The binder covers a largely helical face of the ribonuclease VapC from an unclassified Candidatus Omnitrophota bacterium, where exposed leucines lie among charged and polar side chains. Every structure and binding effect described here is a computed prediction rather than a measurement.

Target sequence: MTFLDTNVILRYFVWDDPVKGERARRLFARIHAGRERVMTSVLVVAEVVWVAESQYGYPKVKLIELLQRFLNTPNLEIDRKDLLLAAVNLFELQPIDFIDAYHAVLMQTLGIQQIYSYDTDFDHVAGLRRIEP

Starting antibody Fv: VH: EVQLQESGPSLVKPSQTLSLTCSVTGDSVTSQAWSWIRKFPGNKLEYMGYISYRGRTFYHPSLKSRISITRDTSKNQHYLQLSSVTTEDTATYYCANGLLEYWGEGTLVTVSA VL: DIVLTQSPATLSVTPGDSVSLSCRASQSVLVFLHWYQQKSHESPRLLIKYASTLVSGIPSRFSGSGSGTDFTLSINSVETEDFGMYFCQQGYLIPFTFGGGTKLEIK

Computed backbone of the complex, before any changes:
């Protein structure tokens, strides 16, 4: 079992360094074939999305494609991948960013209906009540 | 309050294209995703697909070669087209928002010669 | 696709009875299971979202429970306006899927 870090994922999906990109592609080929078992964290996924958006200018349609390809990689373990998969759907269907979609999914799963937030984007999330301190 | 209304022909001949319109009032067609669902005789519901608020589409794999969902932001409408229909496409067609929280009234489309 | 199996297919009761309707998913949908009522000649009406959250305006005699694969819609003291079709729907993975329905009818 090996931990998969943000920068390897970015080289594979963004392809901004062809040498490291090709090495990452070969790693992902081994993962797909079941020759490697890897894991990563929700925080790494969040960082990948943030970097792809903020530093590489990915529009949301490309972020969704990246997330779908990455999260559906076989032999990749992520704690609470089930929440991440649901969050991608909410990210696609409602005008909120991915991190807010993840938290909305988490709240729905825990039965938490109220959130302290200054971010009015949560007013668009069905079943959640935004309140301010 | 958001309201959805389906419109289009109630009778379509086999091999033709079924075309339906969903008119949205009380919200913009670009404010969220919009879905199409159909209900067959015998009460079987089938999710057909959506168009996202950015215009990205998803189609149920069983319909992928025959379905198109589009929108016109100036008319605040979204559309369903289903090509090469057969009598098995006879159903009540509904539009709904992306999370299926509210639905239009539905329109029965019969496919027969 | 995630298959939702509803049981029973038909439930015959008299007004005032309390009933439970079952929905079983072929794989976990977490809490992303929703319940709809559809009366004759009407569109589906959302009753319960996220397994147990009662939608605003829906009578408190309706309740939902469950998570993962096994879900229940309960109606405490059925009223005459409650007769009709009930569907479950999973909102965990796209494409969304529906159960086959339970018809609640007068005995």
């Amino acid at each position: 079992m090996t931990f998969l870090d943000t920068n390897v994922i970015l080289r594979y999906f963004v392809w901004d360094d062809p040498v490291k990109g090709e090495r990452a592609r070969r790693l992902f080929a081994r993962i797909h074939a079941g020759r490697e078992r890897v894991m990563t964290s929700v925080l790494v996924v969040a960082e990948v999305v943030w970097v792809a958006e903020s530093q590489y200018g990915y529009p949301k349609v490309k972020l969704i494609e990246l997330l779908q390809r990455f999260l559906n990689t076989p032999n990749l373990e992520i704690d609470r991948k089930d929440l991440l998969l649901a969050a991608v759907n909410l990210f696609e269907l409602q005008p909120i960013d991915f991190i807010d979609a993840y938290h909305a999914v988490l709240m729905q799963t825990l039965g938490i209906q109220q959130i302290y937030s200054y971010d009015t984007d949560f007013d668009h999330v069905a079943g959640l009540r935004r309140i301010e301190p | 309050e958001v309201q959805l209304q389906e419109s289009g022909p109630s009778l379509v001949k086999p091999s033709q294209t079924l075309s339906l319109t969903c008119s949205v009032t009380g919200d913009s067609v670009t404010s969220q995703a919009w879905s199409w669902i159909r209900k067959f005789p015998g009460n079987k519901l089938e999710y057909m697909g959506y168009i996202s608020y950015r215009g990205r589409t998803f189609y149920h794999p069983s319909l992928k070669s025959r379905i198109s969902i589009t929108r016109d932001t100036s008319k605040n409408q979204h559309y369903l087209q289903l090509s090469s229909v057969t009598t098995e496409d006879t159903a009540t067609y509904y539009c709904a928002n992306g999370l299926l929280e509210y639905w239009g009234e539905g329109t029965l489309v019969t496919v027969s010669a | 696709d995630i298959v939702l199996t509803q049981s029973p297919a038909t439930l015959s009761v008299t007004p005032g009875d309390s009933v439970s309707l079952s929905c079983r998913a072929s794989q976990s949908v977490l809490v992303f299971l929703h319940w709809y009522q559809q009366k004759s000649h009407e569109s589906p009406r959302l009753l319960i979202k996220y397994a147990s959250t009662l939608v605003s305006g829906i009578p408190s005699r309706f309740s939902g429970s469950g998570s993962g694969t096994d879900f229940t819609l309960s109606i405490n003291s059925v009223e005459t306006e409650d007769f009709g079709m009930y569907f479950c729907q999973q909102g965990y993975l796209i494409p969304f899927t529906f159960g086959g329905g339970t018809k609640l009818e007068i005995k």

Numbering runs sequentially along each chain. Binder residues are marked heavy or light, and all others belong to the target. Each mutant is built from and compared with the parent sequence, the best design so far.

Heavy Ser52 grazes Glu92, and light Leu30 rests on Asp82. How do heavy Ser52 to Tyr and light Leu30 to Arg alter recognition of the target?

Prediction: Recognition worsens sharply, and the parent stays. No reliable binding arrangement emerges, so neither mutation can be singled out.

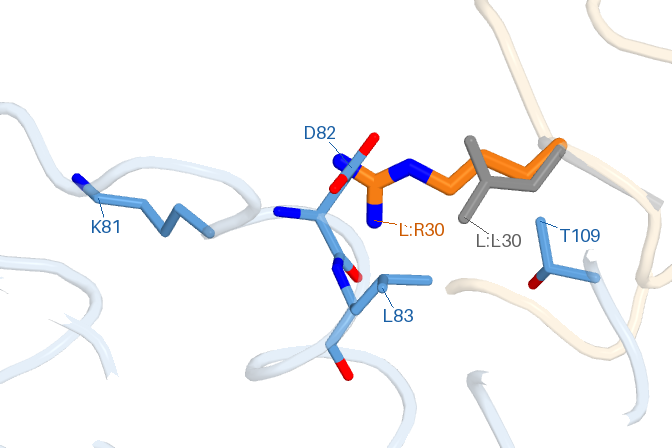
Light Leu30 to Arg is overlaid on the parent's pose near Lys81, Asp82, Leu83 and Thr109, with the old side chain gray, the new orange and the target blue. In every panel, a dashed line is a polar contact in that particular model; the text follows the consensus of the predictions, so the two can differ.

At the same positions, beside Glu92 and Asp82, could heavy Ser52 to Thr and light Leu30 to Ala cost the binder some grip?

Prediction: Yes, the grip loosens greatly, and both are dropped. The binder's placement is again uncertain, though losing leucine's cover over Asp82 may contribute.

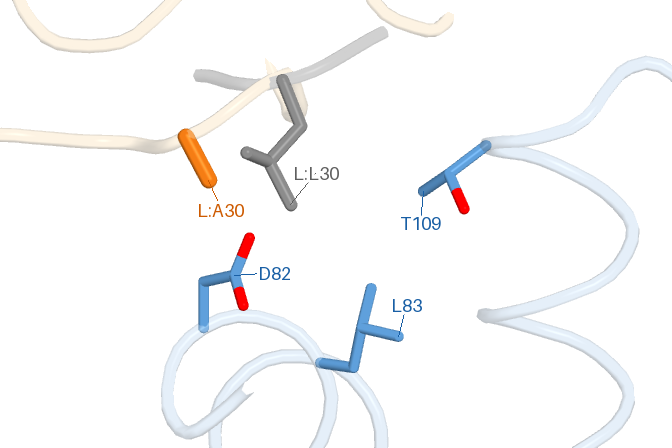
Light Leu30 to Ala is shown near Asp82, Leu83 and Thr109.

Heavy Leu99, in CDR-H3, lies against Leu93 and Gln94. Which binds more tightly, the parent or the heavy Leu99 to Tyr mutant?

Prediction: Neither; they look equivalent, so leucine stays. Tyrosine touches Leu90 and Leu93 and hydrogen-bonds to the Leu90 backbone, perhaps only making up for the lost Gln94 contact.

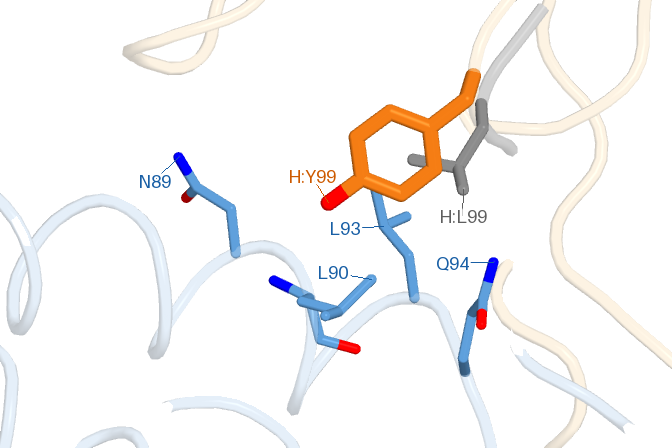
Heavy Leu99 to Tyr is shown with Asn89, Leu90, Leu93 and Gln94.

Light Phe32 sits on Ala86 and Val105, while light Tyr50 touches and hydrogen-bonds to Gln108. Do light Phe32 to Arg and light Tyr50 to Ile reduce affinity?

Prediction: No, they raise it, and this mutant becomes the parent. Arginine takes over the hydrogen bond to Gln108, isoleucine packs against that residue, and light Lys49 gains contact with Ala126. Dividing the polar and packing roles may suit Gln108, but credit belongs to the pair.

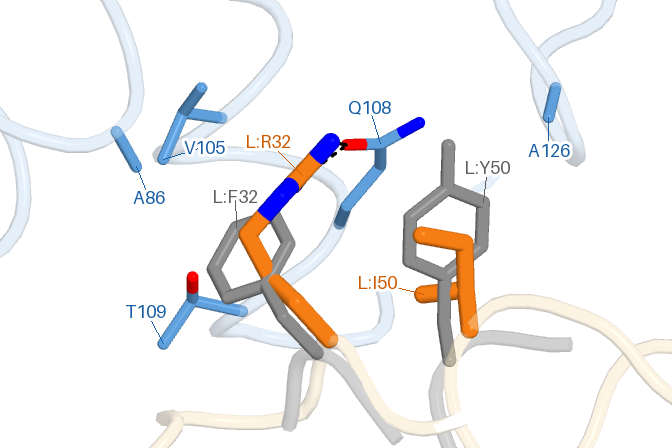
Light Phe32 to Arg and light Tyr50 to Ile are shown with Ala86, Val105, Gln108 and Ala126.

Heavy Ser52 skims Glu92, and light Arg32 now bonds to Gln108. Is the binder improved by heavy Ser52 to Thr with light Arg32 to Leu?

Prediction: It appears not; binding worsens, and the parent stands. Threonine packs against Glu92, but leucine only brushes Ala86 and Gln108, and heavy Arg56 loses a hydrogen bond to Gln68. The missing polar contacts may outweigh the added packing.

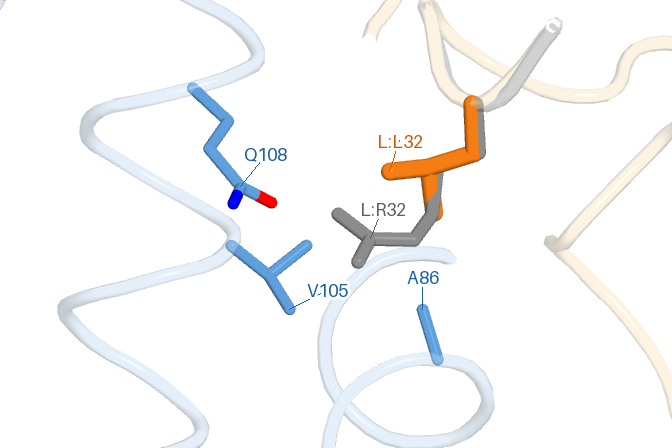
Light Arg32 to Leu is shown with Ala86, Val105 and Gln108.

Heavy Ala33 nestles against Leu93, their backbones hydrogen-bonded, while light Leu93 lightly touches Leu85 and Asn89. Are heavy Ala33 to Lys and light Leu93 to Ser harmful or helpful to the complex?

Prediction: Very harmful, so neither is kept. The complex cannot be modelled with confidence. A long, charged lysine plausibly fits poorly where the backbones approach so closely, though the serine could also matter.

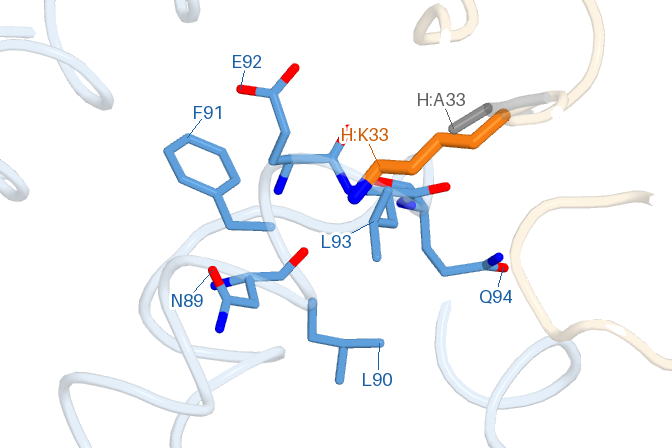
Heavy Ala33 to Lys is overlaid on the parent's pose near Glu92, Leu93 and Gln94.

Light Arg32 bonds to Gln108, and light Ile94 leans on Asn89. How do light Arg32 to Tyr and light Ile94 to Tyr alter recognition?

Prediction: Recognition worsens, and the parent remains. Light Tyr32 keeps the Gln108 bond and covers Ala86 and Val105, while light Tyr94 still meets Asn89. Light Phe96 loses contact with Leu93, possibly through crowding, but gains elsewhere leave the decline hard to explain.

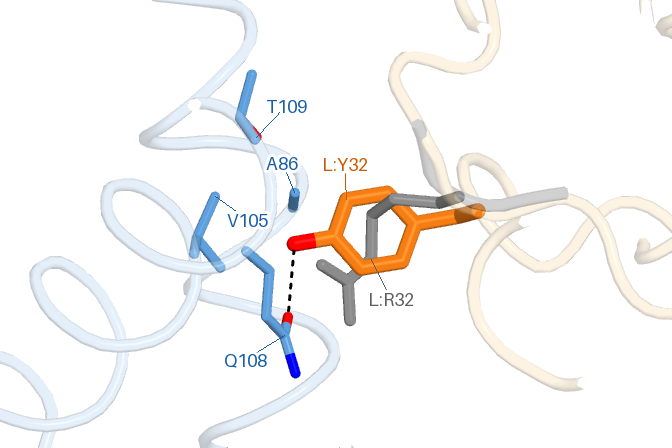
Light Arg32 to Tyr is shown with Ala86, Val105, Gln108 and Thr109.

Light Ile50 packs against Gln108. Could light Ile50 to Val cost some grip?

Prediction: No, the grip stays about as before, and isoleucine is retained. The shorter valine just reaches Gln108 and Ala126. Light Val31 settles against Gln108 and light Thr53 against Gly127, which may compensate.

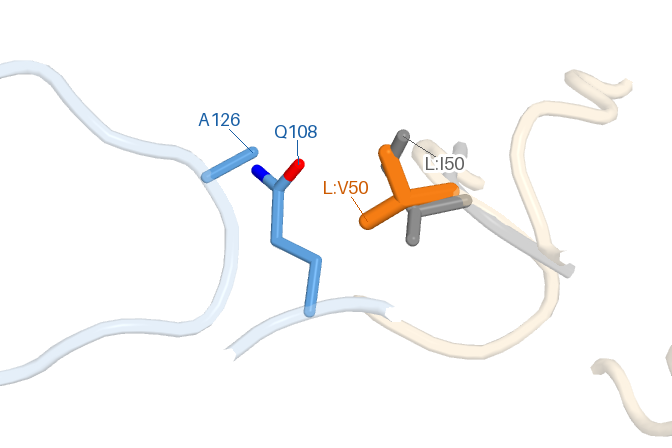
Light Ile50 to Val is shown with Gln108 and Ala126.

Heavy Arg56 lies along Glu92, forms a salt bridge with it and hydrogen-bonds to Gln68. Which binds more tightly, the parent or the heavy Arg56 to Thr mutant?

Prediction: Neither has a clear edge, so arginine stays. Threonine touches Val61 and hydrogen-bonds to Glu92, and light Ile94 gains contact with Leu93. A neutral hydrogen-bond donor apparently can stand in for the charge.

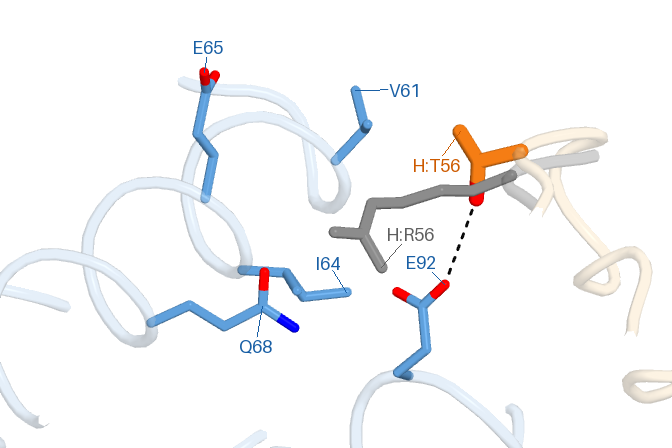
Heavy Arg56 to Thr is shown with Val61, Glu65, Gln68 and Glu92.

Light Thr53 scarcely reaches Gly127, and light Ile94 rests on Asn89. Do light Thr53 to Tyr and light Ile94 to Met reduce affinity?

Prediction: No, they raise it, and both pass into the parent sequence. Tyrosine lies against Gln113 and Gly127, while methionine only brushes Asn89 and Leu93. Glycine leaves backbone exposed for a flat ring to cover, a plausible source of the gain, although the mutations are not separated.

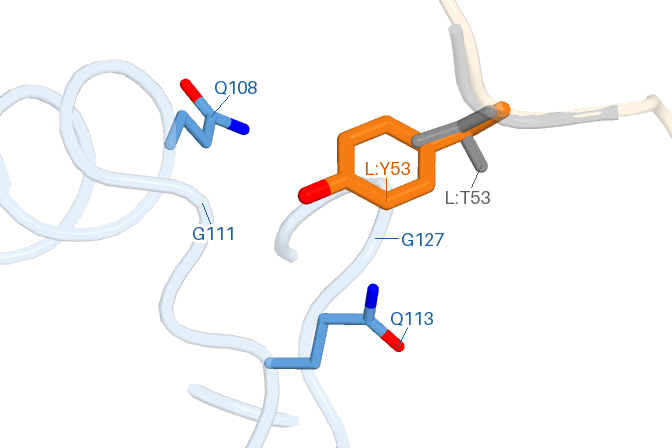
Light Thr53 to Tyr is shown with Gln108, Gly111, Gln113 and Gly127.

Heavy Tyr53 hydrogen-bonds to Lys60 and packs against it, Gln94 and Pro95; heavy Gly98 grazes Leu93. Is the binder improved by heavy Tyr53 to Phe with heavy Gly98 to Leu?

Prediction: It appears not; binding is far worse, and both are discarded. No dependable pose is found. Leucine may crowd CDR-H3 or disturb a turn that needs glycine, while phenylalanine gives up the hydroxyl.

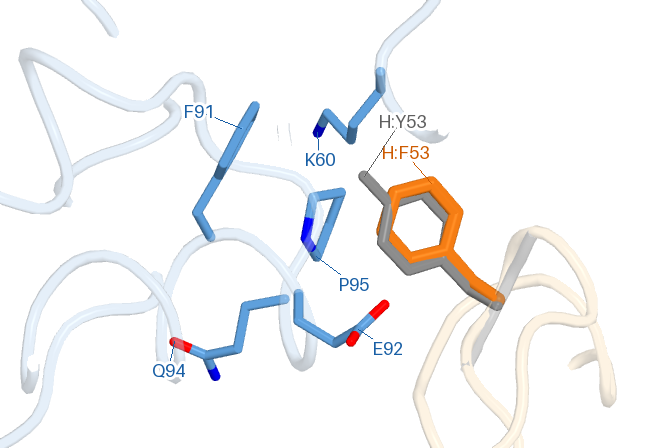
Heavy Tyr53 to Phe is overlaid on the parent's pose near Lys60, Gln94 and Pro95.

Heavy Ala33 holds Leu93 by packing and a backbone bond, and light Leu93 skims Leu85 and Asn89. Are heavy Ala33 to Leu and light Leu93 to Tyr harmful or helpful?

Prediction: Strongly harmful, leaving the parent in place. Heavy Leu33 still touches Leu93 but loses the backbone bond, and heavy Tyr53 parts from Lys60 and Gln94. The new light tyrosine hardly touches Asn72 and Asn89. Added bulk may be wedging the heavy chain away.

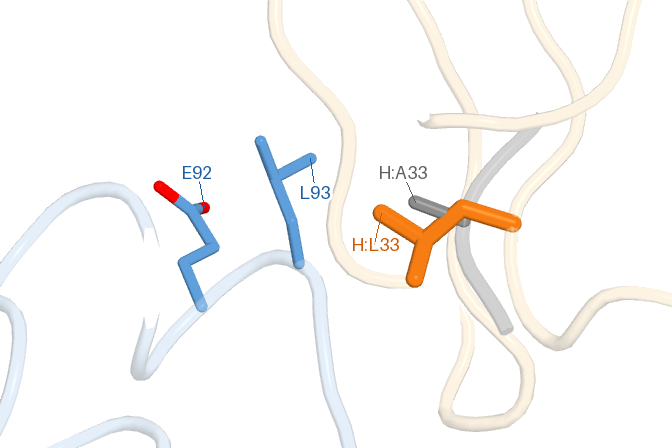
Heavy Ala33 to Leu is shown with Glu92 and Leu93.

Starting from those same parent contacts, how do heavy Ala33 to Met and light Leu93 to Tyr alter recognition?

Prediction: Recognition is much worse, and the parent is kept. No trustworthy pose results. Even flexible methionine may be too large here, but every replacement of heavy Ala33 also changes light Leu93, so the cause remains open.

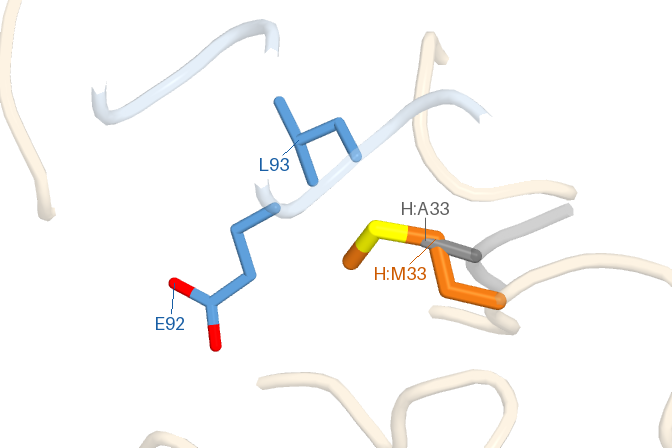
Heavy Ala33 to Met is shown with Glu92 and Leu93.

Heavy Arg54 lies against Lys60 and Val61. Could heavy Arg54 to Leu cost some grip?

Prediction: No, the grip tightens, and this mutant becomes the parent. Leucine keeps both contacts, and heavy Tyr53 gains contact with Leu93. This lone mutation probably relieves repulsion from Lys60 while offering a nonpolar surface to valine and the lysine's hydrocarbon stem.

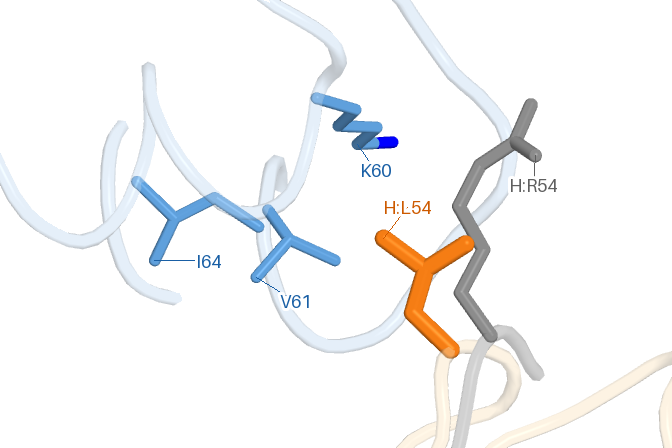
Heavy Arg54 to Leu is shown with Lys60, Val61 and Ile64.

Heavy Arg56 now touches Val61 and Ile64, forms salt bridges with Glu65 and Glu92, and bonds to Gln68. Light Lys49, in the framework, rests on Ala126. Which binds more tightly, the parent or a mutant with heavy Arg56 to Tyr and light Lys49 to Asp?

Prediction: The parent does, and it stays. Tyrosine retains only the Val61 contact, and aspartate hardly reaches Ala126. Since threonine is tolerated at heavy position 56, losing every polar link to Glu92 may matter more than losing the charge. The aspartate may share the blame.

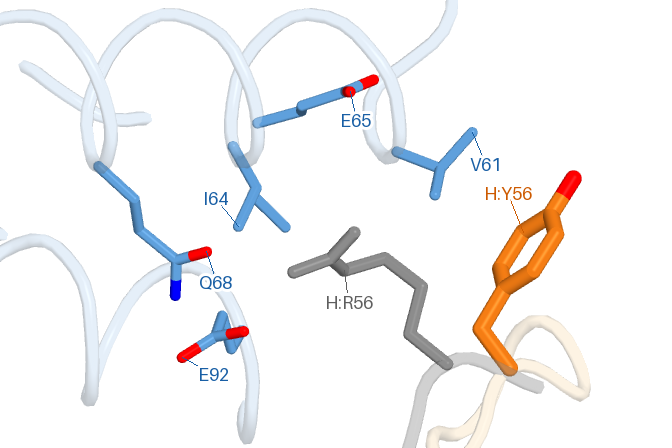
Heavy Arg56 to Tyr is shown with Val61, Ile64, Glu65, Gln68 and Glu92.

Heavy Ser31 brushes Pro95, while heavy Tyr53 bonds to Lys60 and covers Leu93, Gln94 and Pro95. Do heavy Ser31 to Pro and heavy Tyr53 to Phe reduce affinity?

Prediction: No, they leave it about as is, and neither is adopted. Phenylalanine loses Lys60 but keeps the other contacts, while the new proline and heavy Thr30 close against Pro95, perhaps offsetting the loss. This tolerance points toward heavy Gly98 to Leu as the trouble in the earlier phenylalanine mutant.

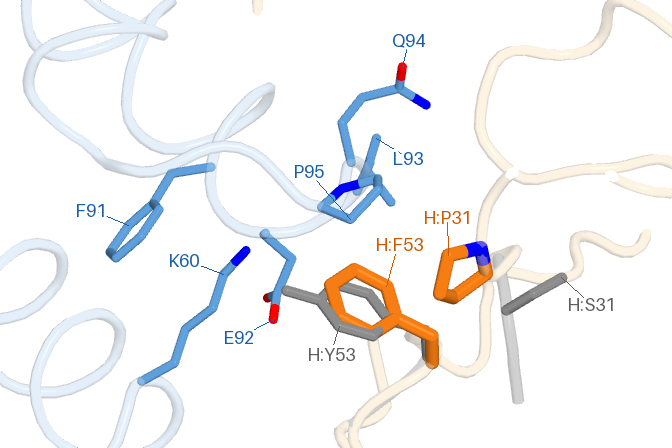
Heavy Tyr53 to Phe and heavy Ser31 to Pro are shown with Lys60, Leu93, Gln94 and Pro95.

Light Arg32 bonds to Gln108, and light Tyr53 covers Gly127. Is the binder improved by light Arg32 to Asn with light Tyr53 to Asn?

Prediction: It appears not; binding worsens, and the parent holds. Light Asn32 only grazes Ala86, and light Asn53 only grazes Gln113 and Gly127. Both seem too short to replace the lost contacts.

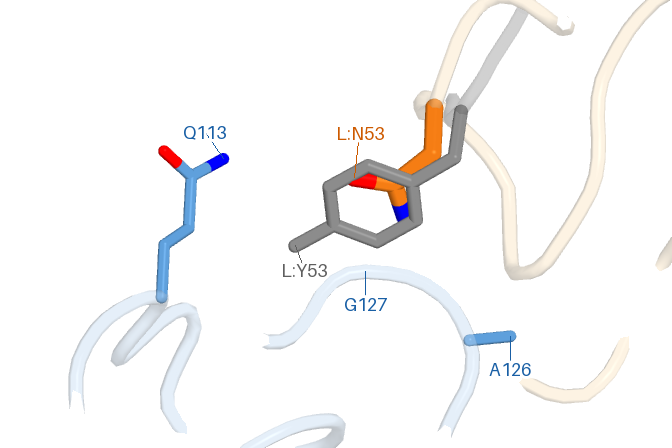
Light Tyr53 to Asn is shown with Gln113, Ala126 and Gly127.

The best design carries heavy Arg54 to Leu together with light Phe32 to Arg, Tyr50 to Ile, Thr53 to Tyr and Ile94 to Met. It is predicted to bind far better than the starting antibody, with a confidently modelled interface.

Final sequence: VH: EVQLQESGPSLVKPSQTLSLTCSVTGDSVTSQAWSWIRKFPGNKLEYMGYISYLGRTFYHPSLKSRISITRDTSKNQHYLQLSSVTTEDTATYYCANGLLEYWGEGTLVTVSA VL: DIVLTQSPATLSVTPGDSVSLSCRASQSVLVRLHWYQQKSHESPRLLIKIASYLVSGIPSRFSGSGSGTDFTLSINSVETEDFGMYFCQQGYLMPFTFGGGTKLEIK

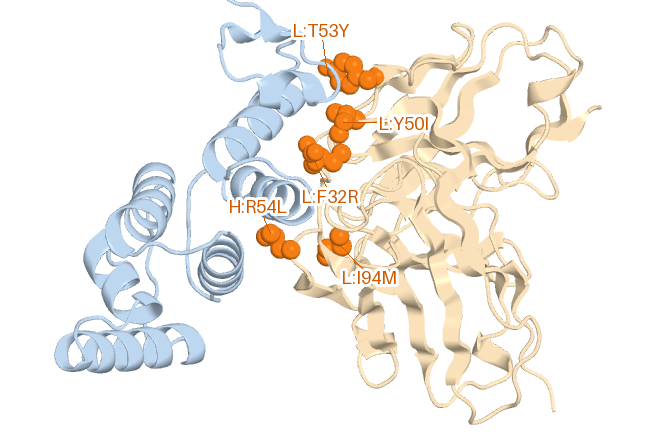
The whole final complex shows the target in pale blue, the binder in pale orange and the mutated side chains as orange spheres.

On the heavy chain, the predictions favor aromatic rings at positions 50 and 53 over the stretch from Glu92 to Pro95, and a nonpolar leucine at 54 beside Lys60 and Val61. Position 56 appears to need a polar partner for Glu92, either arginine or threonine.

On the light chain, they favor Arg32 paired with a branched nonpolar residue at 50 around Gln108, and Tyr53 over Gly127, adopted alongside Met94. Light Leu30 remains on Asp82, and light Tyr92 hydrogen-bonds to Asp82 and Asn89, though that tyrosine is never varied.

The clearest thing to avoid is a positive charge facing Lys60. On evidence from paired mutations only, the predictions also favor keeping heavy Ala33 and heavy Gly98 small beside the target's Leu93, and leaving light Leu30, Arg32 and Leu93 in place.